# A helical minibinder against ribosome-binding factor A

An aspartate stands out on the target, ribosome-binding factor A from Gammaproteobacteria. It sits where a hydrophobic helix face gives way to an acidic tail, and three arginines of the starting binder gather around it. Every structure and outcome here is computed, with nothing measured at the bench.

Target sequence: MREFKRTDRVADQLQQELAVLIQREIKDPRLGMVTVSSVKVSRDLGYADIYITLLGENDAARIDENLKVLRHARGFLRSQIANRIKLRHVPELRFHYDESVVRGQRLSSLIDEAVADDRRRHEDDDEDEVR

Starting binder, 75 residues: GDDDDDEEEEKLERLREGAEEVQRIIDDLKAKLRRIKRRKRRGGSPEDAAFIAALRAMIRLRRVQYRNIMAFLNQ

The predicted pose of the binder on its target:
């Protein structure tokens, strides 16, 4: 129990610091508006899996381009983390695209249809919701 | 130099615009979530639970995006 909370705290710290460091310190013009959606740290703190998203850019080529920039910068980012977080060992960073964006999009049209159908059946509810 | 200041200000403006867009997406997703939850209470359909779970996951993702942007803007 305690051990999971420690890795969760490290993951939370990494997420917070990387969200700022990536945008502030990487000066590559190919890097878009990257956000860090989650971080998972191995129990031995040897590895951290960093899941990213791109705001407004879901094209596979752009995703791959941004991941390449981040992976090239791994050593630099680890050095910056070492200066900002007091860890005995900074985990090795592994960058991944957050596939939950794709999963959400698969249901999006069905959800929109369900919302539209419900509106047609309950027009009075729409008048109340506008308020 | 002076050119660096202009690039930083442009980056900050893009991030502010991004935060506004994410907030609009969150608001839209929350409206859809409220409607599907009401439909489910009225007997709805079997897939409403899956729609609710998907909407909650999408909102959670967008809130993380918003927090990431604001963390940079507020440093």
């Amino acid at each position: 129990m305690r051990e999971f909370k420690r890795t969760d705290r490290v993951a939370d710290q990494l997420q917070q610091e990387l969200a700022v460091l990536i945008q502030r310190e990487i000066k590559d013009p190919r890097l878009g508006m990257v956000t860090v959606s989650s971080v998972k740290v191995s129990r031995d703190l040897g590895y951290a899996d960093i899941y990213i998203t791109l705001l407004g850019e879901n094209d596979a080529a752009r995703i791959d381009e941004n991941l390449k920039v981040l992976r090239h910068a791994r050593g630099f980012l680890r050095s910056q983390i070492a200066n900002r977080i007091k860890l005995r060992h900074v985990p090795e960073l592994r960058f991944h695209y957050d596939e939950s964006v794709v999963r959400g999009q698969r249901l999006s049209s069905l959800i929109d249809e369900a919302v539209a159908d419900d509106r047609r059946r309950h027009e009075d509810d729409d008048e109340d919701e506008v308020r | 130099g002076d050119d660096d200041d202009d690039e930083e200000e442009e980056k900050l403006e893009r991030l502010r615009e991004g935060a506004e867009e994410v907030q609009r997406i969150i608001d839209d997703l929350k409206a859809k979530l409220r409607r599907i939850k009401r439909r489910k209470r009225r007997g709805g359909s079997p897939e409403d639970a899956a729609f609710i779970a998907a909407l909650r996951a999408m909102i959670r993702l967008r809130r993380v995006q918003y927090r990431n942007i604001m963390a940079f803007l507020n440093q």

That aspartate is target Asp118, and the arginines are Arg35, Arg39 and Arg42 on the binder's first helix. The binder's second helix runs from target Leu110 and Ile111, across the strands carrying Thr35 and Thr53, to Gln23 and Arg24. Each variant is compared with the parent sequence, the best design up to that point.

## 1. Ile36Phe

The Ile36Phe variant is predicted to bind worse than the parent sequence. Binder Ile36, in the first helix, rests against target Ala114 and Val115. Phenylalanine keeps both and reaches target Ile111, but binder Arg39 loses its contact with Ala114. The ring may crowd its neighbour, and isoleucine stays.

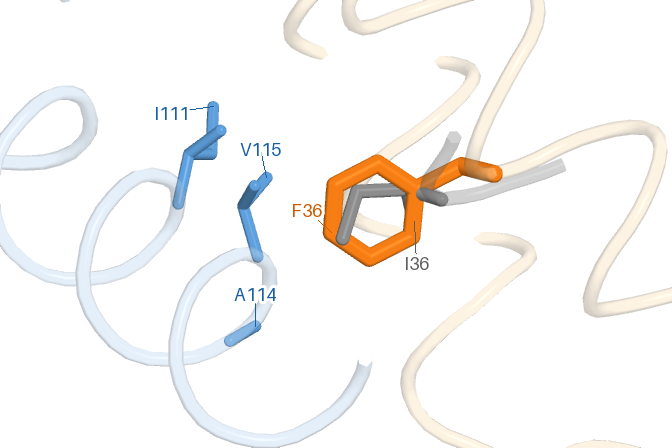
Ile36Phe beside target Ile111, Ala114 and Val115, with the old side chain gray, the new one orange and target residues blue. In every panel, a dashed line is a polar contact in that particular model; the discussion ignores those that don't recur across predictions.

## 2. Arg42Met

Set against the parent sequence, Arg42Met has inferior predicted binding. Binder Arg42, late in the first helix, forms salt bridges with target Asp118 and Asp125 and lies against His122, to which it hydrogen bonds. Methionine makes no lasting contact. A hydrophobic side chain seems poorly suited to this polar patch, and the substitution is dropped.

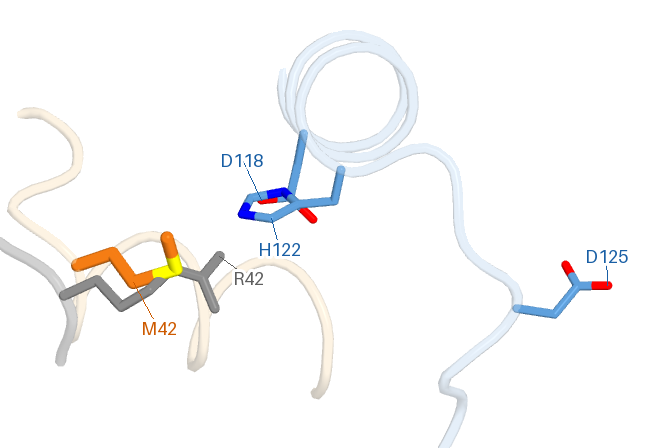
Arg42Met with target Asp118, His122 and Asp125.

## 3. Phe51Ile

With Phe51Ile, the modelled interaction loses strength. From the second helix, the binder's ring spans target Leu110, Ile111 and Ala114, whereas isoleucine touches only Leu110. The shorter, branched side chain probably covers too little of this hydrophobic face, so Phe51 is kept.

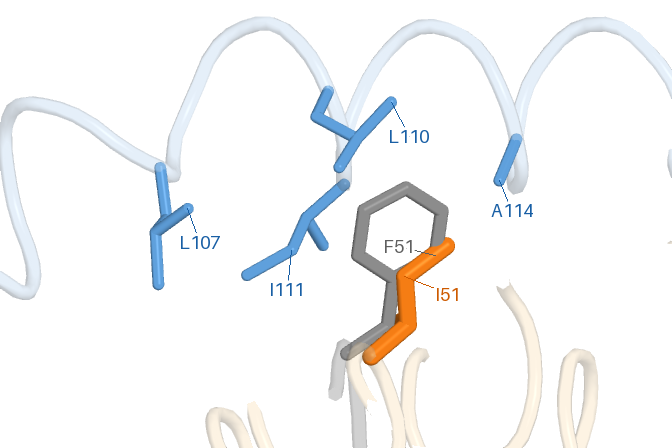
Phe51Ile with target Leu107, Leu110, Ile111 and Ala114.

## 4. Ala71Arg

Ala71Arg leaves the predicted stability of the complex about the same. Binder Ala71, in the second helix, has no steady partner, while arginine reaches target Gln16 and Val20. The added packing may only repay the cost of ordering a flexible side chain. It is not carried forward.

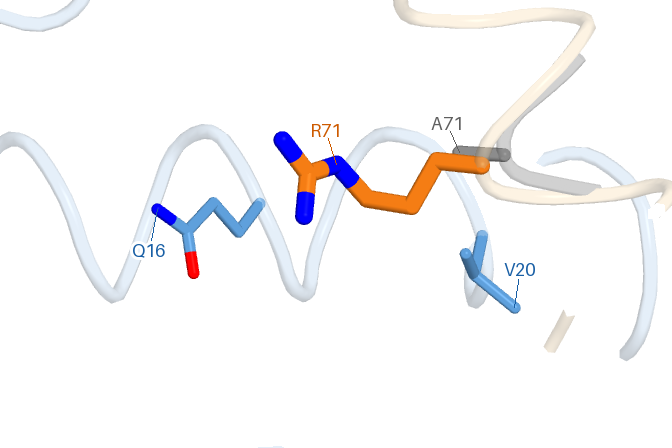
Ala71Arg with target Gln16 and Val20.

## 5. Leu55Ala

The binder carrying Leu55Ala shows a loss of predicted affinity. Its second-helix leucine sits against target Ile111, which alanine cannot reach. Contacts shift nearby: binder Lys32 trades target Val115 for a hydrogen bond to Ser108, binder Ile36 moves from target Ala114 to Ile111, binder Phe51 picks up target Leu107, and binder Arg39 leaves Ala114. These adjustments apparently cannot replace the leucine, which stays.

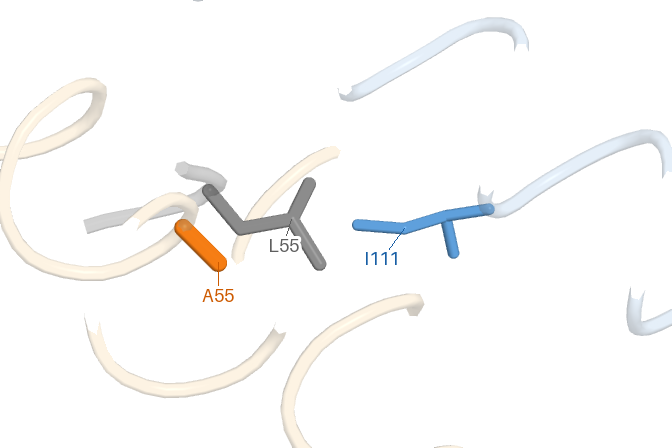
Binder Leu55Ala with target Ile111.

## 6. Gln65Ala

The Gln65Ala variant is predicted to bind much as the parent sequence does. Binder Gln65, in the second helix, hydrogen bonds to Thr53 on a target strand. Alanine instead packs against target Thr35, and binder Leu61 gains a contact with target Ser100. The bond may be worth little, or the new packing may offset its loss. Glutamine remains.

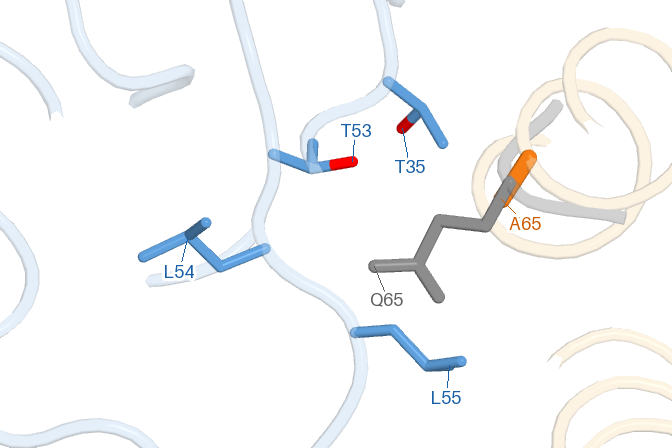
Gln65Ala with target Thr35, Thr53, Leu54 and Leu55.

## 7. Arg39Ala

Against the parent sequence, the computed binding of Arg39Ala is far inferior. Binder Arg39, in the first helix, lies across target Ala114 and Asp118 without a steady salt bridge. With alanine the binder cannot be placed reliably, so there are no new contacts to read. I suspect arginine suits this boundary by offering both a long aliphatic stem and a positive tip, though the variant does not separate the two. Arg39 is retained.

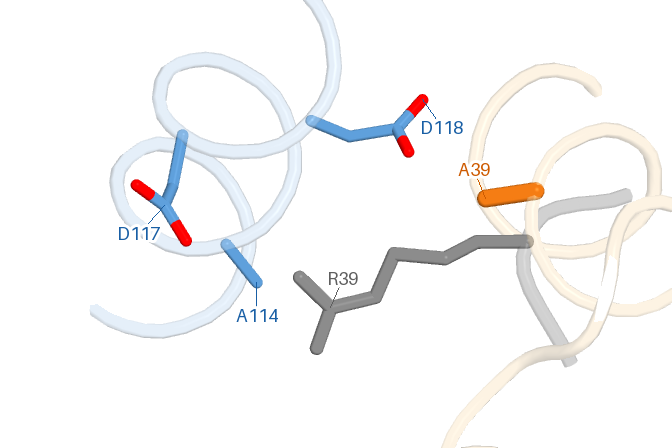
Arg39Ala with target Ala114, Asp117 and Asp118.

## 8. Lys11Arg

The Lys11Arg interaction keeps roughly the predicted strength of the parent sequence. Early in the binder's first helix, either residue hydrogen bonds to the backbone of target Gln23. Arginine gives up lysine's packing against that glutamine and comes near the positive charge of target Lys27. The shared bond may be what matters, and lysine stays.

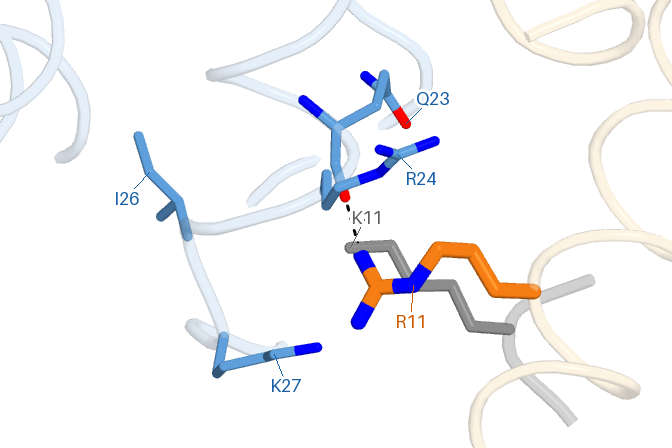
Lys11Arg with target Gln23, Arg24, Ile26 and Lys27.

## 9. Leu15His

Leu15His is predicted to stabilize the complex. Binder Leu15, in the first helix, touches only target Met33. Histidine keeps that contact while packing against target Gln23 and hydrogen bonding to it. Elsewhere, binder Glu8 gains a salt bridge to target Arg24, binder Ile69 meets Met33, and binder Phe72 gains a backbone hydrogen bond with Arg24 while leaving target Val20.

An imidazole offers both a flat face and polar nitrogens, which plausibly suits a spot between methionine and glutamine. This variant becomes the parent sequence.

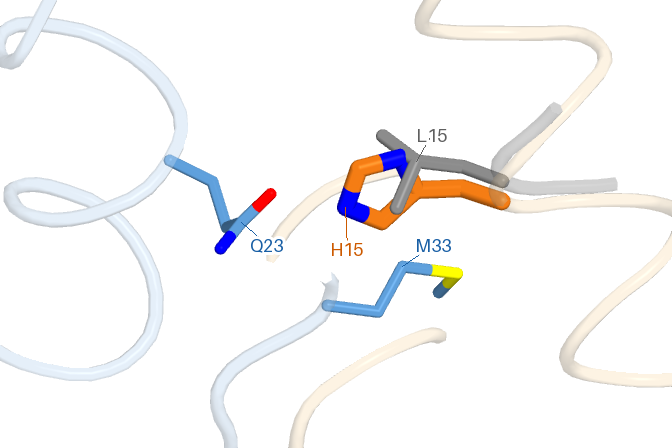
Leu15His with target Gln23 and Met33.

## 10. Arg42Ser

Compared with the new parent sequence, Arg42Ser shows no real change in predicted affinity. Serine loses the arginine's contacts with target Asp118, His122 and Asp125. Binder Arg35 also stops packing against Asp118, while binder Gln75 gains packing against target Arg24.

Methionine loses the same salt bridges and fares worse, so their loss alone is an unlikely explanation for that result. A small polar residue may be more comfortable here, although the two variants also have different parent sequences. Arg42 stays.

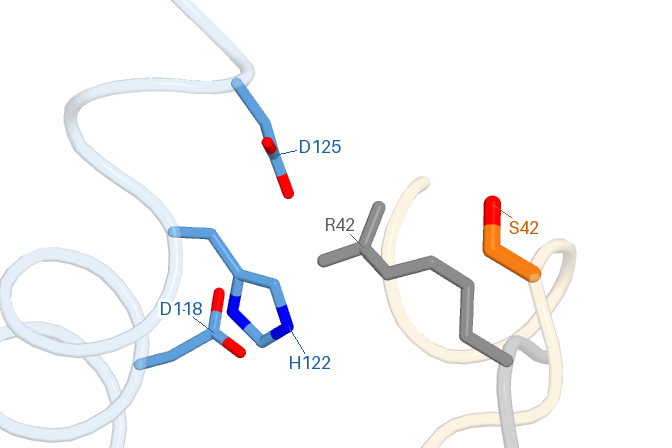
Arg42Ser with target Asp118, His122 and Asp125.

## 11. Arg34Lys

In the model, the Arg34Lys variant binds no differently. Neither side chain at this first-helix position holds a contact with the target, and the charge is conserved, so there is little to distinguish them. The parent sequence stands.

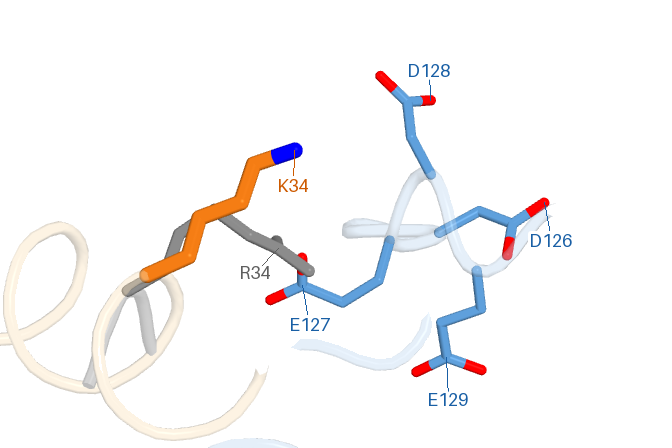
Arg34Lys with target Asp126, Glu127, Asp128 and Glu129.

## 12. Phe72Tyr

Predicted binding of Phe72Tyr is indistinguishable from that of the parent sequence. Near the end of the binder's second helix, both rings lie against target Gln23 and Arg24, though tyrosine lacks the backbone hydrogen bond with Arg24. Ring packing seems to be the main contribution, with no steady target partner for the hydroxyl. Phenylalanine is kept.

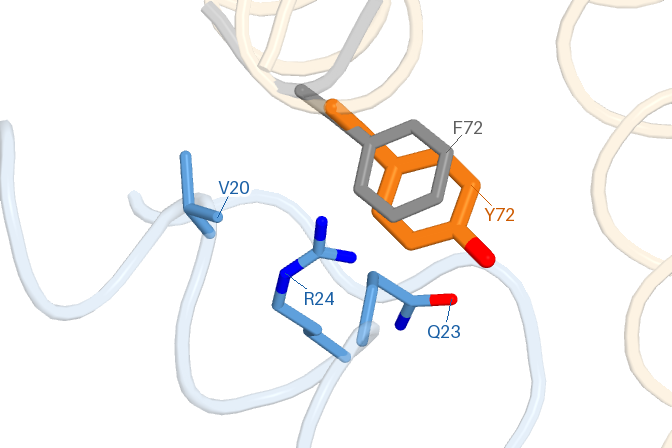
Phe72Tyr with target Val20, Gln23 and Arg24.

## 13. Gln65Ala

Gln65Ala, now alongside His15, again keeps the modelled strength of the interaction. Here binder Gln65 both touches target Thr35 and hydrogen bonds to Thr53, and alanine retains only the Thr35 contact. The bond thus looks dispensable in both backgrounds, but alanine brings no gain and is not adopted.

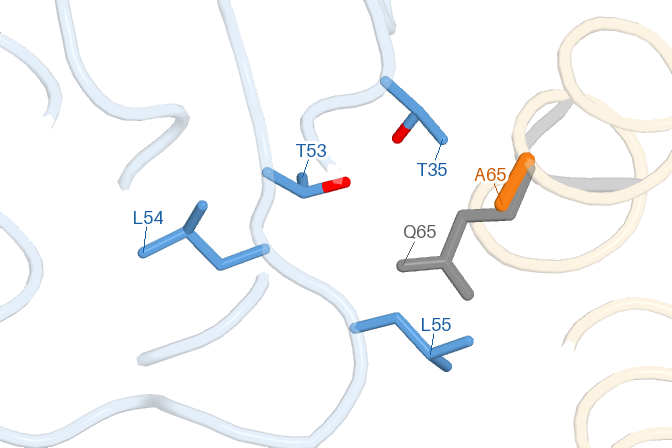
Gln65Ala with target Thr35, Thr53, Leu54 and Leu55.

## 14. Phe72Asp

Phe72Asp is predicted to destabilize the complex severely. Aspartate still touches target Arg24 and even forms a salt bridge with it, but the packing against target Gln23 disappears. Binder Glu8 loses its own bridge to Arg24, and binder Lys11 and His15 both lose their hydrogen bonds to Gln23. My reading is that the ring holds this end of the interface in register, which one ion pair cannot do. Phe72 stays.

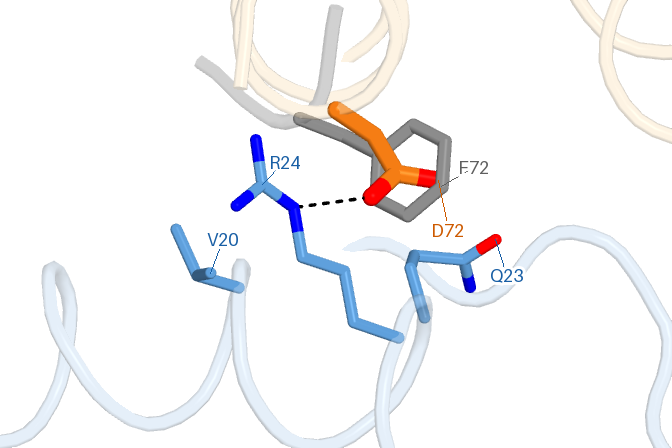
Phe72Asp with target Val20, Gln23 and Arg24.

## 15. Arg35Ala

The binder carrying Arg35Ala shows essentially unchanged predicted affinity. Its first-helix arginine packs against target Val115, Asp118 and Arg119 and forms salt bridges with Asp118 and Asp126. Alanine keeps only Val115. Exposed salt bridges often yield little net energy, and relieving repulsion from target Arg119 may offset their loss. The substitution is not taken forward.

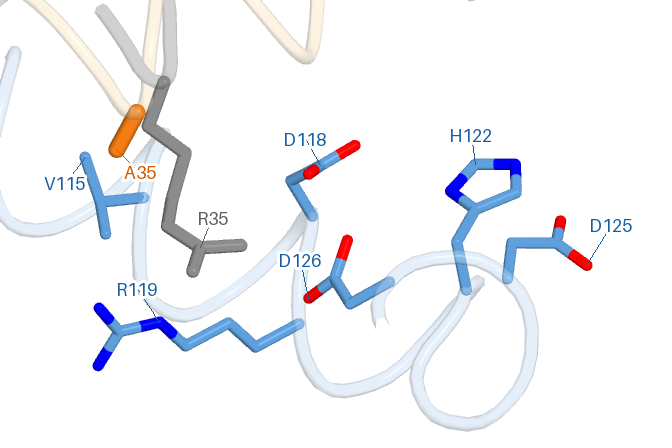
Arg35Ala with target Val115, Asp118, Arg119, His122, Asp125 and Asp126.

## 16. Arg34Ala

The Arg34Ala variant is expected to bind about as well as the parent sequence. Neither residue engages the target steadily. Two distant links lapse, from binder Glu8 to target Arg24 and from binder Gln65 to target Thr53, for no evident local reason. The charge at position 34 appears unnecessary, though arginine remains.

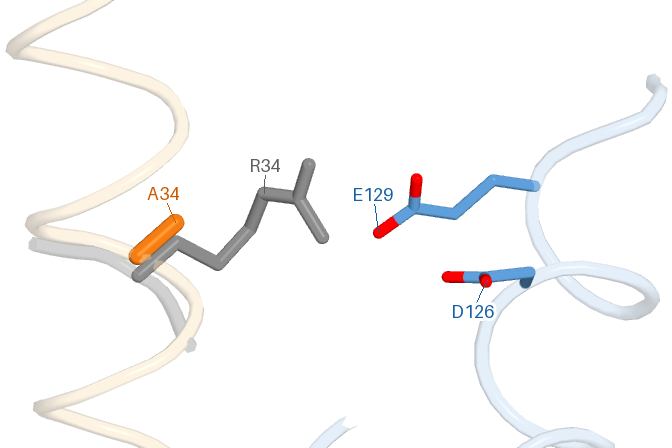
Arg34Ala with target Asp126 and Glu129.

## 17. Arg34Asn

Set beside the parent sequence, Arg34Asn is indistinguishable in computed binding. Where arginine has no steady partner, asparagine just grazes target Val130, and binder Arg35 loses its salt bridge to target Asp126. Lysine, alanine and asparagine are all tolerated, suggesting that this position contributes little. The parent sequence is unchanged.

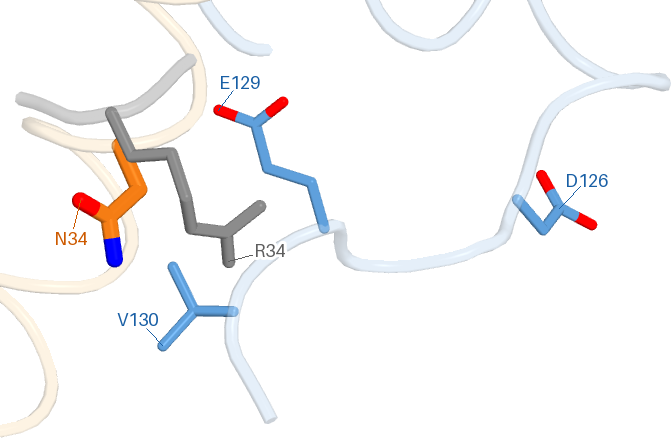
Arg34Asn with target Asp126, Glu129 and Val130.

## 18. Asn68Gln

With Asn68Gln, the predicted interaction gains strength over the parent sequence. Binder Asn68, in the second helix, touches target Ala19 and Thr35 and hydrogen bonds to the backbone of Val36. Glutamine preserves that bond and the Ala19 contact, and shifts its packing from Thr35 to Val36.

The neighbours adjust too. Binder Gln65 moves its hydrogen bond from target Thr53 to Thr35 and meets target Leu55, while binder Leu61 and Val64 leave target Val101 and Ser37, respectively. The extra methylene may let the helix settle more comfortably on the strands while the amide holds its bond. Gln68 is carried forward.

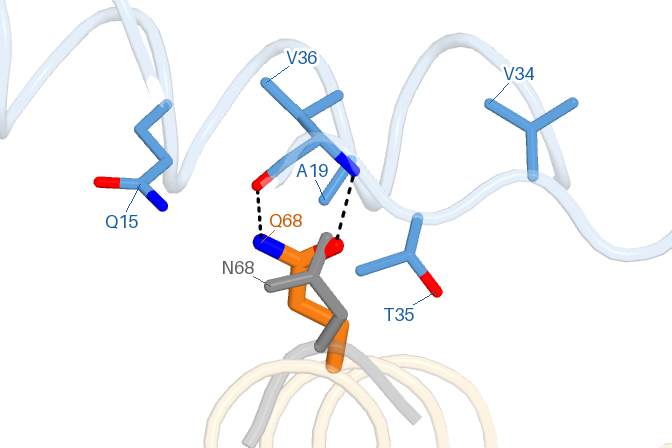
Asn68Gln with target Gln15, Ala19, Val34, Thr35 and Val36.

## 19. Ala50Glu

Ala50Glu leaves the modelled complex about as stable as before. Binder Ala50, in the second helix, has no steady contact, and glutamate reaches target Leu107. A leucine offers a carboxylate no polar partner, which may be why the contact adds little. Alanine stays.

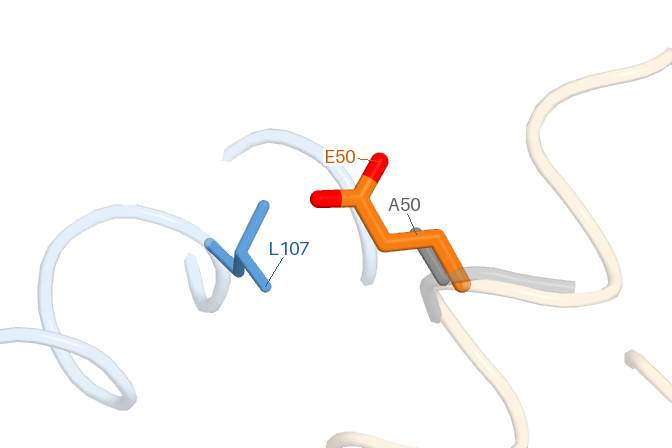
Ala50Glu with target Leu107.

## The final design

The best design carries Leu15His and Asn68Gln. Its predicted binding is far better than that of the starting binder, and its interface is modelled with confidence.

Final sequence: GDDDDDEEEEKLERHREGAEEVQRIIDDLKAKLRRIKRRKRRGGSPEDAAFIAALRAMIRLRRVQYRQIMAFLNQ

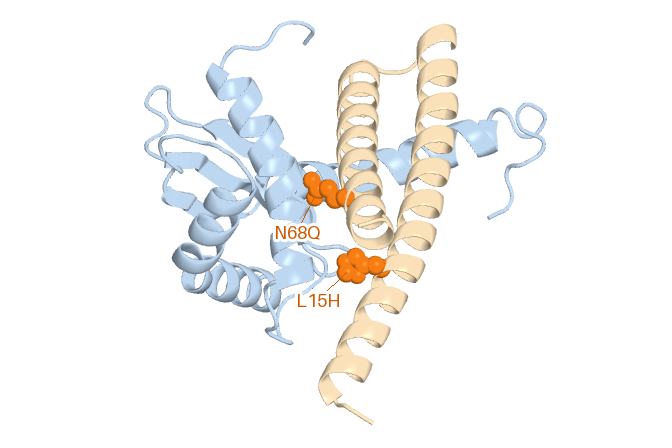
The final complex, with the target pale blue, the binder pale orange and the side chains from Leu15His and Asn68Gln as orange spheres.

## What this target wants from a binder

Along the target helix from Leu110 to Asp118, the predictions favor fitted hydrophobic packing from binder Ile36, Phe51 and Leu55, with Arg39 lying across the boundary with the acidic region. They disfavor shrinking positions 51 and 55, putting phenylalanine at 36 and, especially, cutting Arg39 back to alanine.

Around target Gln23, Arg24 and Met33, they favor an aromatic ring at binder position 72, either phenylalanine or tyrosine, and a histidine at 15 that both packs and hydrogen bonds. Aspartate at 72 is strongly disfavored despite its salt bridge. On the strands, they prefer glutamine to asparagine at binder position 68 for engaging target Val36.

The salt bridges toward the acidic tail appear to matter less than their prominence suggests. Binder position 35 accepts alanine and position 42 accepts serine, although methionine at 42 is best avoided. Binder positions 34 and 65 tolerate the substitutions tried, 11 takes either lysine or arginine, and extra contacts from 50 and 71 bring no predicted gain.